# A nanobody against the bmoB reductase

The binder covers a surface of loops, strands and helices on the reductase subunit (bmoB) of glycine betaine monooxygenase from Chromohalobacter israelensis. Every structure here is predicted, and every binding outcome is computed from a modelled interface rather than measured.

Target sequence: MTQNFFNPVTTQTWTNGRHNVRCVKVIQETWDVRTFCFMADQPVLFFFKPGQFVTLELEIDGEAVMRSYTISSSPSVPYSFSITVKRLPDGRVSNWLHENLQVGSELVVHGPVGDFNVIDYPADKVLMLSGGVGVTPLMSMTRWFFDTNANVDLQFVHSARTPRDIIFHRELEHIFSRIPDFRLHIVCERGDESGEPWAGFRGYLAQAMLELMVPDYLEREIFCCGPTPYMKAVKQVLKSNGFDMSHYHEESFGATPADVRADVEELAEQAEAEMEAVDTADMLQVEFSNSGKSIRIMPEETVHAAAAKLGLHIPKACGMGICGTCKVKKLAGEVTMEHNGGITEEDEADGYILSCCSTPKSHVAIEF

Starting nanobody: EVQLVESGGRLVRTGGSLRLSCAASGRLFDNYAMSWFRQAPGKEREVVADISHDSGFVWHADFVKGRFTISRDNAKNTVYLQMNSLKPEDTAVYYCAINDSEHFGEPDHWGQGTQVTVSS

Modelled complex:
Amino acid sequence: MTQNFFNPVTTQTWTNGRHNVRCVKVIQETWDVRTFCFMADQPVLFFFKPGQFVTLELEIDGEAVMRSYTISSSPSVPYSFSITVKRLPDGRVSNWLHENLQVGSELVVHGPVGDFNVIDYPADKVLMLSGGVGVTPLMSMTRWFFDTNANVDLQFVHSARTPRDIIFHRELEHIFSRIPDFRLHIVCERGDESGEPWAGFRGYLAQAMLELMVPDYLEREIFCCGPTPYMKAVKQVLKSNGFDMSHYHEESFGATPADVRADVEELAEQAEAEMEAVDTADMLQVEFSNSGKSIRIMPEETVHAAAAKLGLHIPKACGMGICGTCKVKKLAGEVTMEHNGGITEEDEADGYILSCCSTPKSHVAIEF
Amino acid sequence: EVQLVESGGRLVRTGGSLRLSCAASGRLFDNYAMSWFRQAPGKEREVVADISHDSGFVWHADFVKGRFTISRDNAKNTVYLQMNSLKPEDTAVYYCAINDSEHFGEPDHWGQGTQVTVSS
């Protein structure tokens, strides 16, 4: 395996868009929570605003499924990014990820996006309020503050069902023990049945408990993420005490899929516009979406030749458009295809081309 | 797989009361936060009330506060919406949904809905 050295001077930062990534690590955080770490095949800096999310593009039981997950890692370590997923007993996507996503798995993600982040709302005094797996965007923010030596007074209140359900427990304790201006408070609904007694706060976060833990909470910039009933209860406490809600920020897991669909449609429109804007400046781009590689070729060159120049091996037998061995799916753009019966009208209607006898008329995207 | 079935929607007069039920057939119902939504003709779906897995957190939208009460009975795998002092503007199809906090986006699991009509 040739080492792929990361060059921080020349390596490009990802931008909001569609990305092919590979799972490189799986971490069991709790009995029902896992962290999945991803890298690209080519060196990429995964910078983002801490608190942002990505959307997974999955196929489950033959059906396309889109689901958004917070980036739980910090952009201070931009060589990979992570999501953290709680498995629900009847959860469709969460169970699928736990059962099927392993080291070496490849998938498509969209992003990074999201207005819930600490970069756009700087403050000297911050309060983070999390419930359950809602800890994930706040963990990204916390890691960022810690890694960058941020000059911030941070209070973190995390609510979990039991002590064994505290996600990132050891790391949170470590971070908050190292910085004098960082304070961690953990509230558990119940103690563990088989574990040591829980010495922290018990029950549900309420106004009185919040006043004890963070007496100055009304003076802080507040970031909240958790189950919808938790977040709405928090808002009720804040509003009833005259908190200026312009300093309150939340991430809602009930956000509509419209945001995700709009991003996918925007990316498709940008690809179409880029192809239409290709001038006669000599060359046309051929992208191979599964590999993440692209090359600019002359209009007289075949798609198969473009793949070969990138080290991609599209099967080829006859090379004359007869046998159909070089058939690939075209995702975008136009080609001139001079075949001799190696492809059916049904295949052409489904977006297939014979790469050995197809030359680009525009920028082209191929599923390979 | 969980399935949600709402019931109890009907025609009632202004000022009347109605209780909606949402029965779940899935495993471990007590692991889910639940929500009631409603959708009036020509309007977007809106959240009415939320309840945490064990009723520790309860929330009601301002337009129903004091009139509607969400509750749940985990032994019966059922969530309820008690609707009092009904108004014509409460006319809508009412849906229950699993309000899964483990991903972003609309809830994955919705019921088919039950029609509530409030006459003047």

Numbering runs sequentially along each chain, without an antibody scheme. Each round is compared with the baseline, the best design so far.

## Round 1

The starting binder has no reliable pose, so its contacts are unknown. What does histidine in place of Phe57, in CDR2, do?

Result: Predicted affinity is lower. The pose remains uncertain, leaving no contacts to explain why.

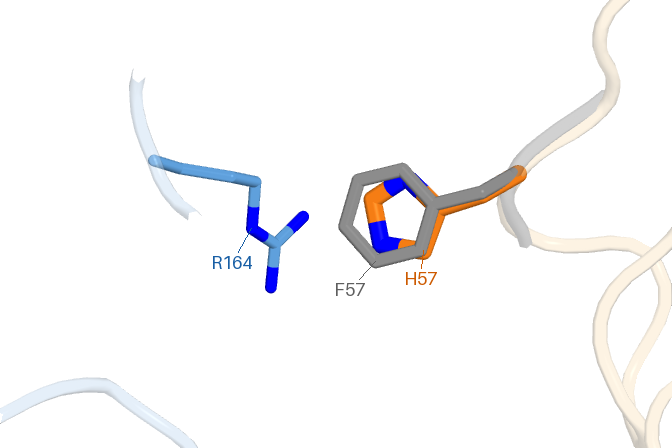
Histidine (orange) in place of binder Phe57 (gray), overlaid, with target Arg164 in blue. These views use one predicted model apiece and draw its polar contacts as dashes; the discussion ignores those that don't recur across predictions.

## Round 2

How does glutamine fare in place of Trp59, another CDR2 residue with no known partner?

Result: Predicted affinity is about the same, and the binder still lacks a dependable pose.

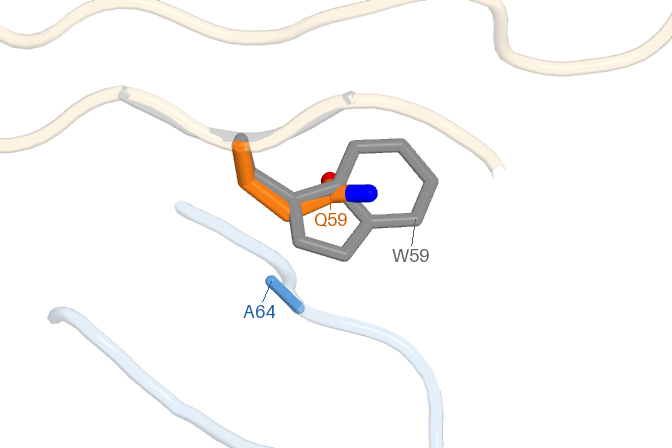
Glutamine in place of binder Trp59, overlaid, with target Ala64.

## Round 3

With the starting contacts still unknown, what follows from tryptophan in place of binder Phe57?

Result: The larger ring lowers predicted affinity. No trustworthy pose emerges to suggest a cause.

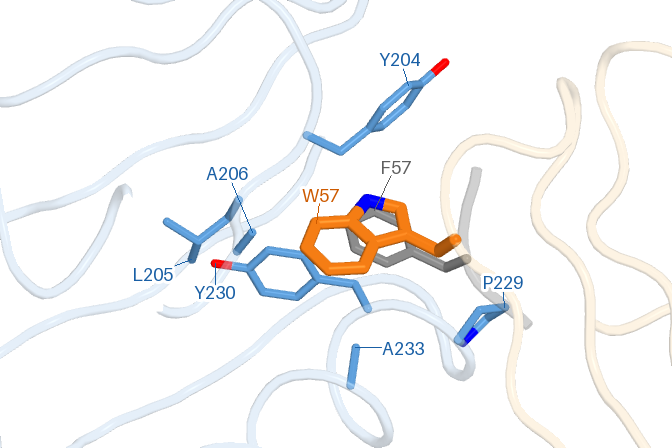
Tryptophan in place of binder Phe57, with target Tyr204, Leu205, Pro229 and Tyr230.

## Round 4

What about tyrosine in place of the same Phe57?

Result: Predicted affinity is far higher, and this becomes the baseline. Tyr57 rests against target Tyr204, Pro229, Tyr230 and Ala233 and hydrogen-bonds to the Leu205 backbone. The site probably suits a ring tipped with a hydroxyl: phenylalanine has no donor, while histidine and tryptophan hold theirs elsewhere.

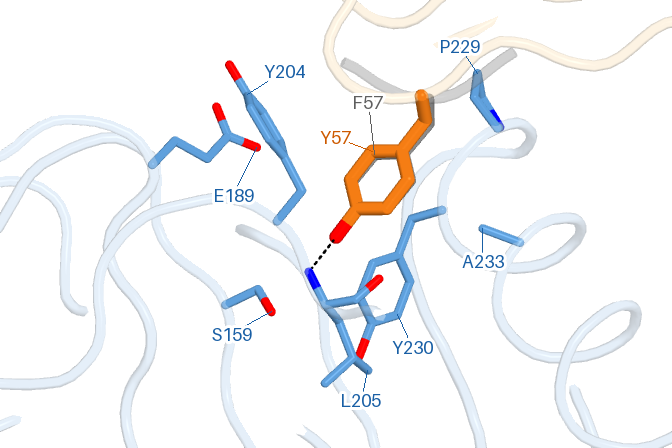
Tyrosine in place of binder Phe57, with target Tyr204, Leu205, Pro229, Tyr230 and Ala233.

## Round 5

In CDR1, Leu28 touches target Pro89; in CDR2, His53 hydrogen-bonds to target Arg161 and Glu189. What happens with threonine in place of Leu28 and aspartate in place of His53?

Result: Predicted affinity holds roughly level, so the baseline stays. Thr28 adds a hydrogen bond to target Asp90, while Asp53 forms a salt bridge with Arg161 but gives up Glu189. Gains and losses may cancel.

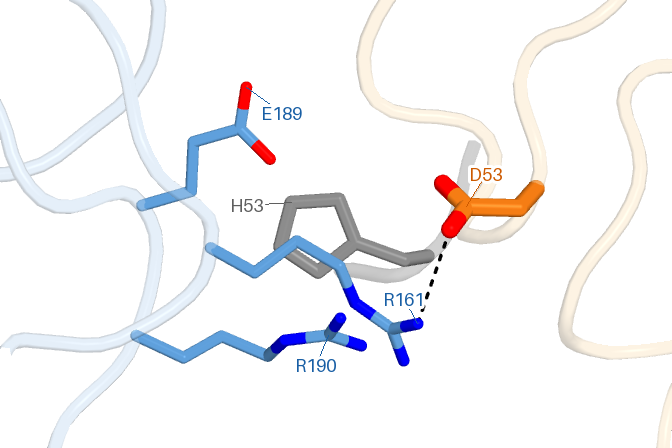
Aspartate in place of binder His53, with target Arg161, Glu189 and Arg190.

## Round 6

Binder Leu28 lies against target Pro89, and binder Trp59 against target Lys232. What comes of valine in place of Leu28 and glutamate in place of Trp59?

Result: Predicted affinity is far lower, and the pose becomes unreliable. Losing tryptophan's broad face against the lysine may matter, but neither mutation is tested alone.

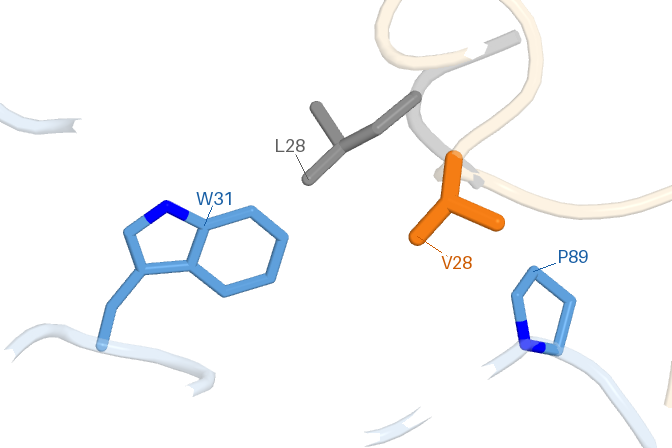
Valine in place of binder Leu28, overlaid, with target Trp31 and Pro89.

## Round 7

In CDR1, Leu28 and Asn31 both touch target Pro89, and the Asn31 backbone hydrogen-bonds to target Arg161. How do threonine in place of Leu28 and tyrosine in place of Asn31 fare?

Result: The pair gives higher predicted affinity and is carried forward. Those contacts persist, while Tyr31 also reaches target Leu88 and hydrogen-bonds to Lys86. Its longer reach plausibly helps, though Thr28 may contribute.

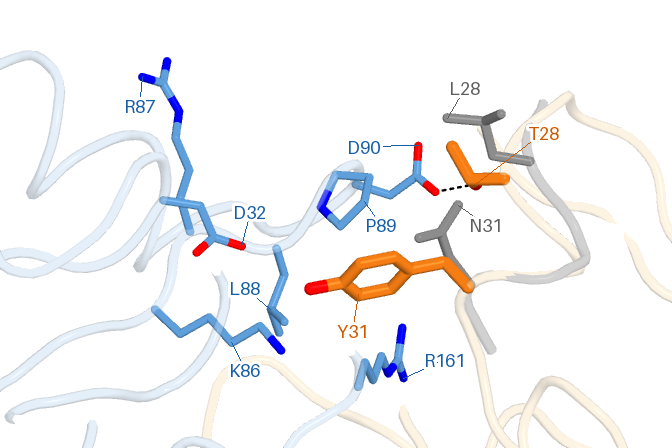
Tyrosine in place of binder Asn31 and threonine in place of Leu28, overlaid, with target Lys86, Leu88, Pro89 and Arg161.

## Round 8

In CDR3, Ser101 grazes target Leu88 and Glu106 grazes target Ala255. What is the effect of leucine in place of Ser101 and phenylalanine in place of Glu106?

Result: Predicted affinity falls sharply, and no dependable pose remains. Bulkier, nonpolar side chains might disturb the loop, but there are no contacts to confirm this.

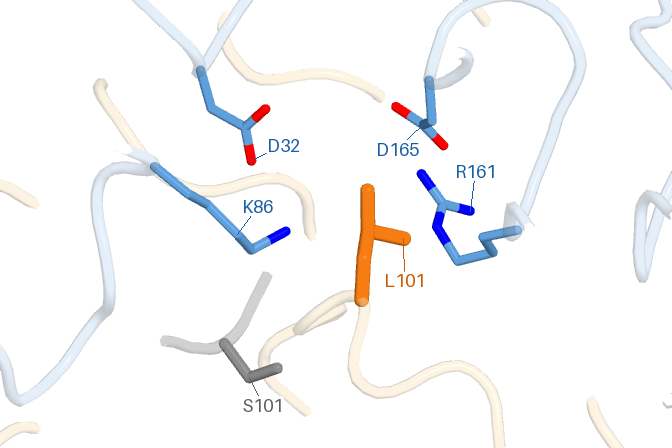
Leucine in place of binder Ser101, overlaid, with target Asp32, Lys86, Arg161 and Asp165.

## Round 9

Binder His53 hydrogen-bonds to target Arg161 and Glu189, and Glu102 in CDR3 touches target Leu88. What do phenylalanine in place of His53 and aspartate in place of Glu102 bring?

Result: Predicted affinity is lower, although Asp102 hydrogen-bonds to target Ser94 and Tyr69. Phe53 lies against target Arg161 and Arg190 but cannot make histidine's hydrogen bonds, one possible reason for the decline.

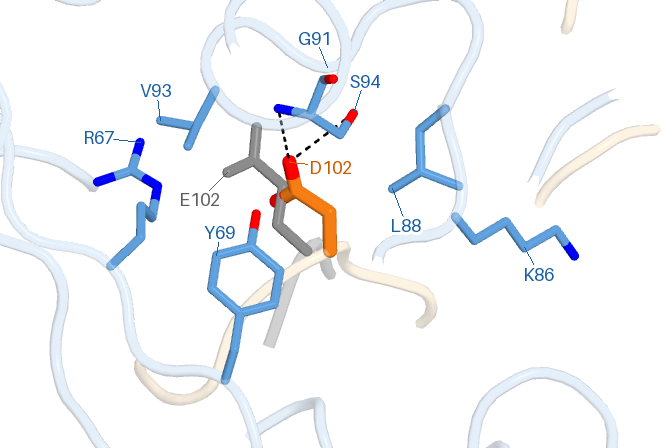
Aspartate in place of binder Glu102, overlaid, with target Tyr69, Leu88 and Ser94.

## Round 10

Binder His53 has those same partners, while Ile98 in CDR3 makes no lasting contact. What happens with tyrosine in place of His53 and arginine in place of Ile98?

Result: Predicted affinity rises, and both join the baseline. Tyr53 meets target Arg161 and Arg190 while keeping a hydrogen bond to Glu189, and Arg98 forms a salt bridge with target Asp90. Either could help, and a shift in pose further blurs the credit.

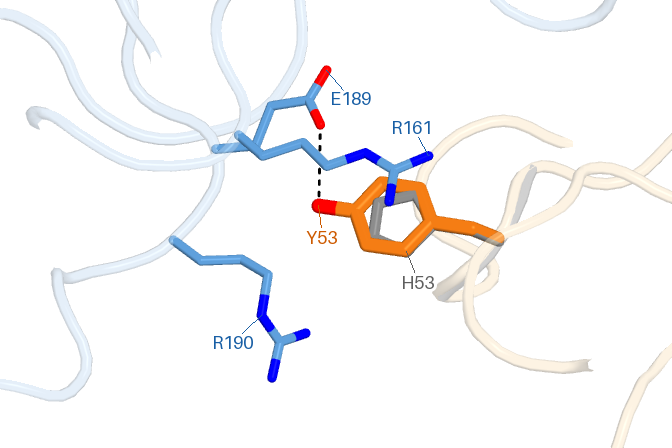
Tyrosine in place of binder His53, overlaid, with target Arg161, Glu189 and Arg190.

## Round 11

In CDR3, Asn99 only brushes target Thr228, and Pro107 has no consistent partner. What about glutamate in place of Asn99 and tyrosine in place of Pro107?

Result: Much higher predicted affinity makes this the baseline. Glu99 settles against target Pro227 and hydrogen-bonds to both backbone and side chain of Thr228, which Tyr107 just skims. The contacts suggest that the longer glutamate matters more, though it is not tested alone.

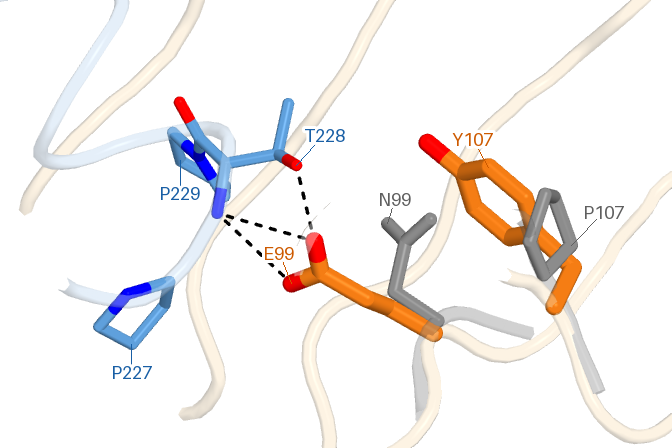
Glutamate in place of binder Asn99 and tyrosine in place of Pro107, with target Pro227, Thr228 and Pro229.

## Round 12

Binder Tyr53 engages target Arg161, Glu189 and Arg190; His103 in CDR3 touches target Arg67, Ser68 and Phe253. How do glutamate in place of Tyr53 and aspartate in place of His103 fare?

Result: Predicted affinity is far lower. Glu53 scarcely reaches Arg161, and Asp103 keeps only Arg67. Negative charge near these arginines apparently cannot replace the rings' packing and hydrogen bonds.

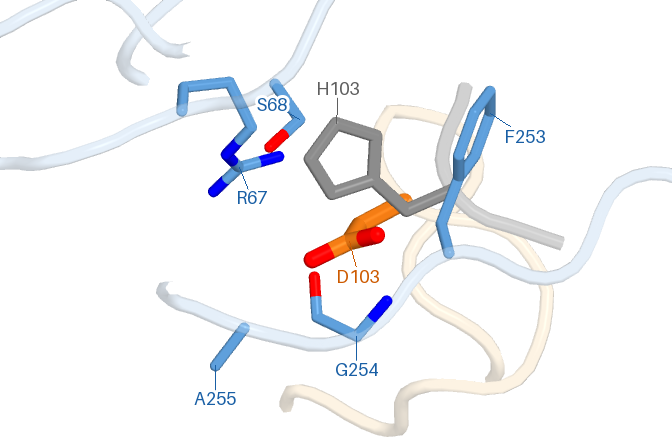
Aspartate in place of binder His103, with target Arg67, Ser68 and Phe253.

## Round 13

Binder Tyr53 lies against target Arg161 and Arg190 and hydrogen-bonds to Glu189. What does tryptophan in place of Tyr53 do?

Result: Predicted affinity is essentially unchanged, so tyrosine stays. Trp53 makes the same contacts, suggesting that either ring, each carrying a donor, serves here.

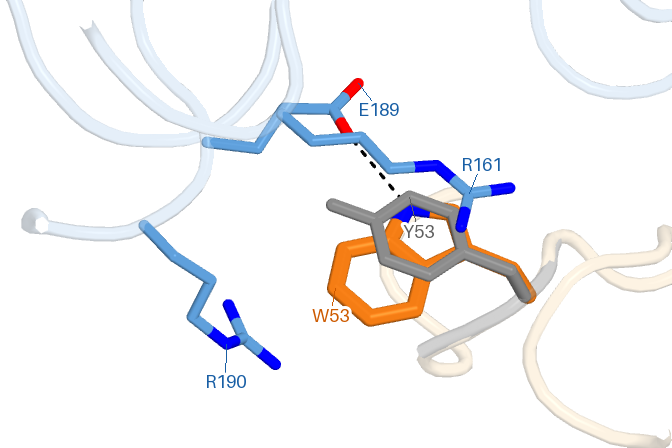
Tryptophan in place of binder Tyr53, with target Arg161, Glu189 and Arg190.

## Round 14

In CDR2, Gly56 grazes target Tyr204, while binder Ser101 now rests on target Leu88. What follows from methionine in place of Gly56 and isoleucine in place of Ser101?

Result: Little changes in predicted affinity, and neither is kept. Met56 lies against Tyr204 and Ile101 against Leu88, but binder Tyr57, Glu102 and His103 lose some contact, perhaps offsetting any gain.

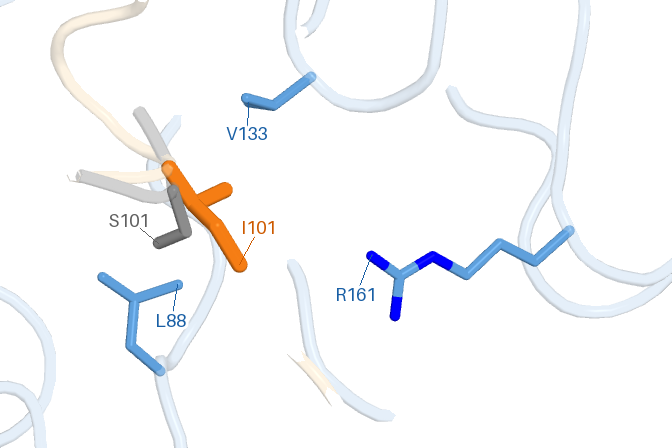
Isoleucine in place of binder Ser101, overlaid, with target Leu88, Val133 and Arg161.

## The best design

The round 11 design ranks highest, with far higher predicted affinity than the start and a confidently modelled interface. It carries the mutations to Thr28, Tyr31, Tyr53, Tyr57, Arg98, Glu99 and Tyr107.

Final sequence: EVQLVESGGRLVRTGGSLRLSCAASGRTFDYYAMSWFRQAPGKEREVVADISYDSGYVWHADFVKGRFTISRDNAKNTVYLQMNSLKPEDTAVYYCAREDSEHFGEYDHWGQGTQVTVSS

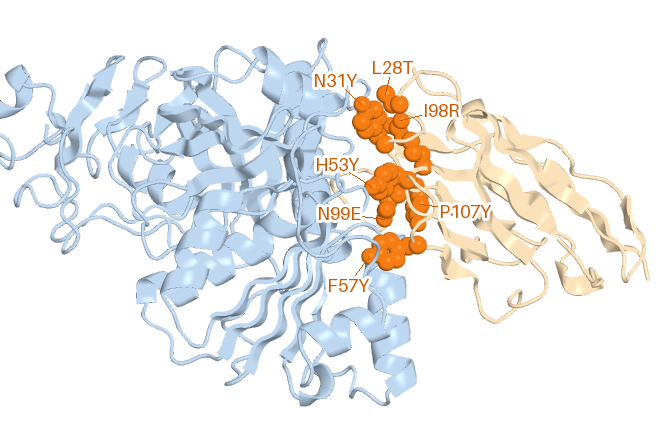
The final complex, with the target pale blue, the binder pale orange and the mutated side chains as orange spheres.

## What this target wants

The predictions most clearly favor tyrosine at binder position 57, its ring among target Tyr204, Pro229 and Tyr230 and its hydroxyl at the Leu205 backbone. At 53 they favor tyrosine or tryptophan, covering target Arg161 and Arg190 while hydrogen-bonding to Glu189.

Paired mutations lend less direct support to glutamate at 99 for target Thr228, arginine at 98 for target Asp90, and threonine at 28 with tyrosine at 31 along the target's Leu88 to Asp90 loop. The model also places binder Trp59 on target Lys232, binder His103 on target Arg67 and Phe253, and the untested binder Phe104 on target Val133 and Pro227.

The predictions disfavor phenylalanine, histidine and tryptophan at 57. They also weigh against these combinations: acids at 53 and 103, Phe53 with Asp102, Val28 with Glu59, and Leu101 with Phe106.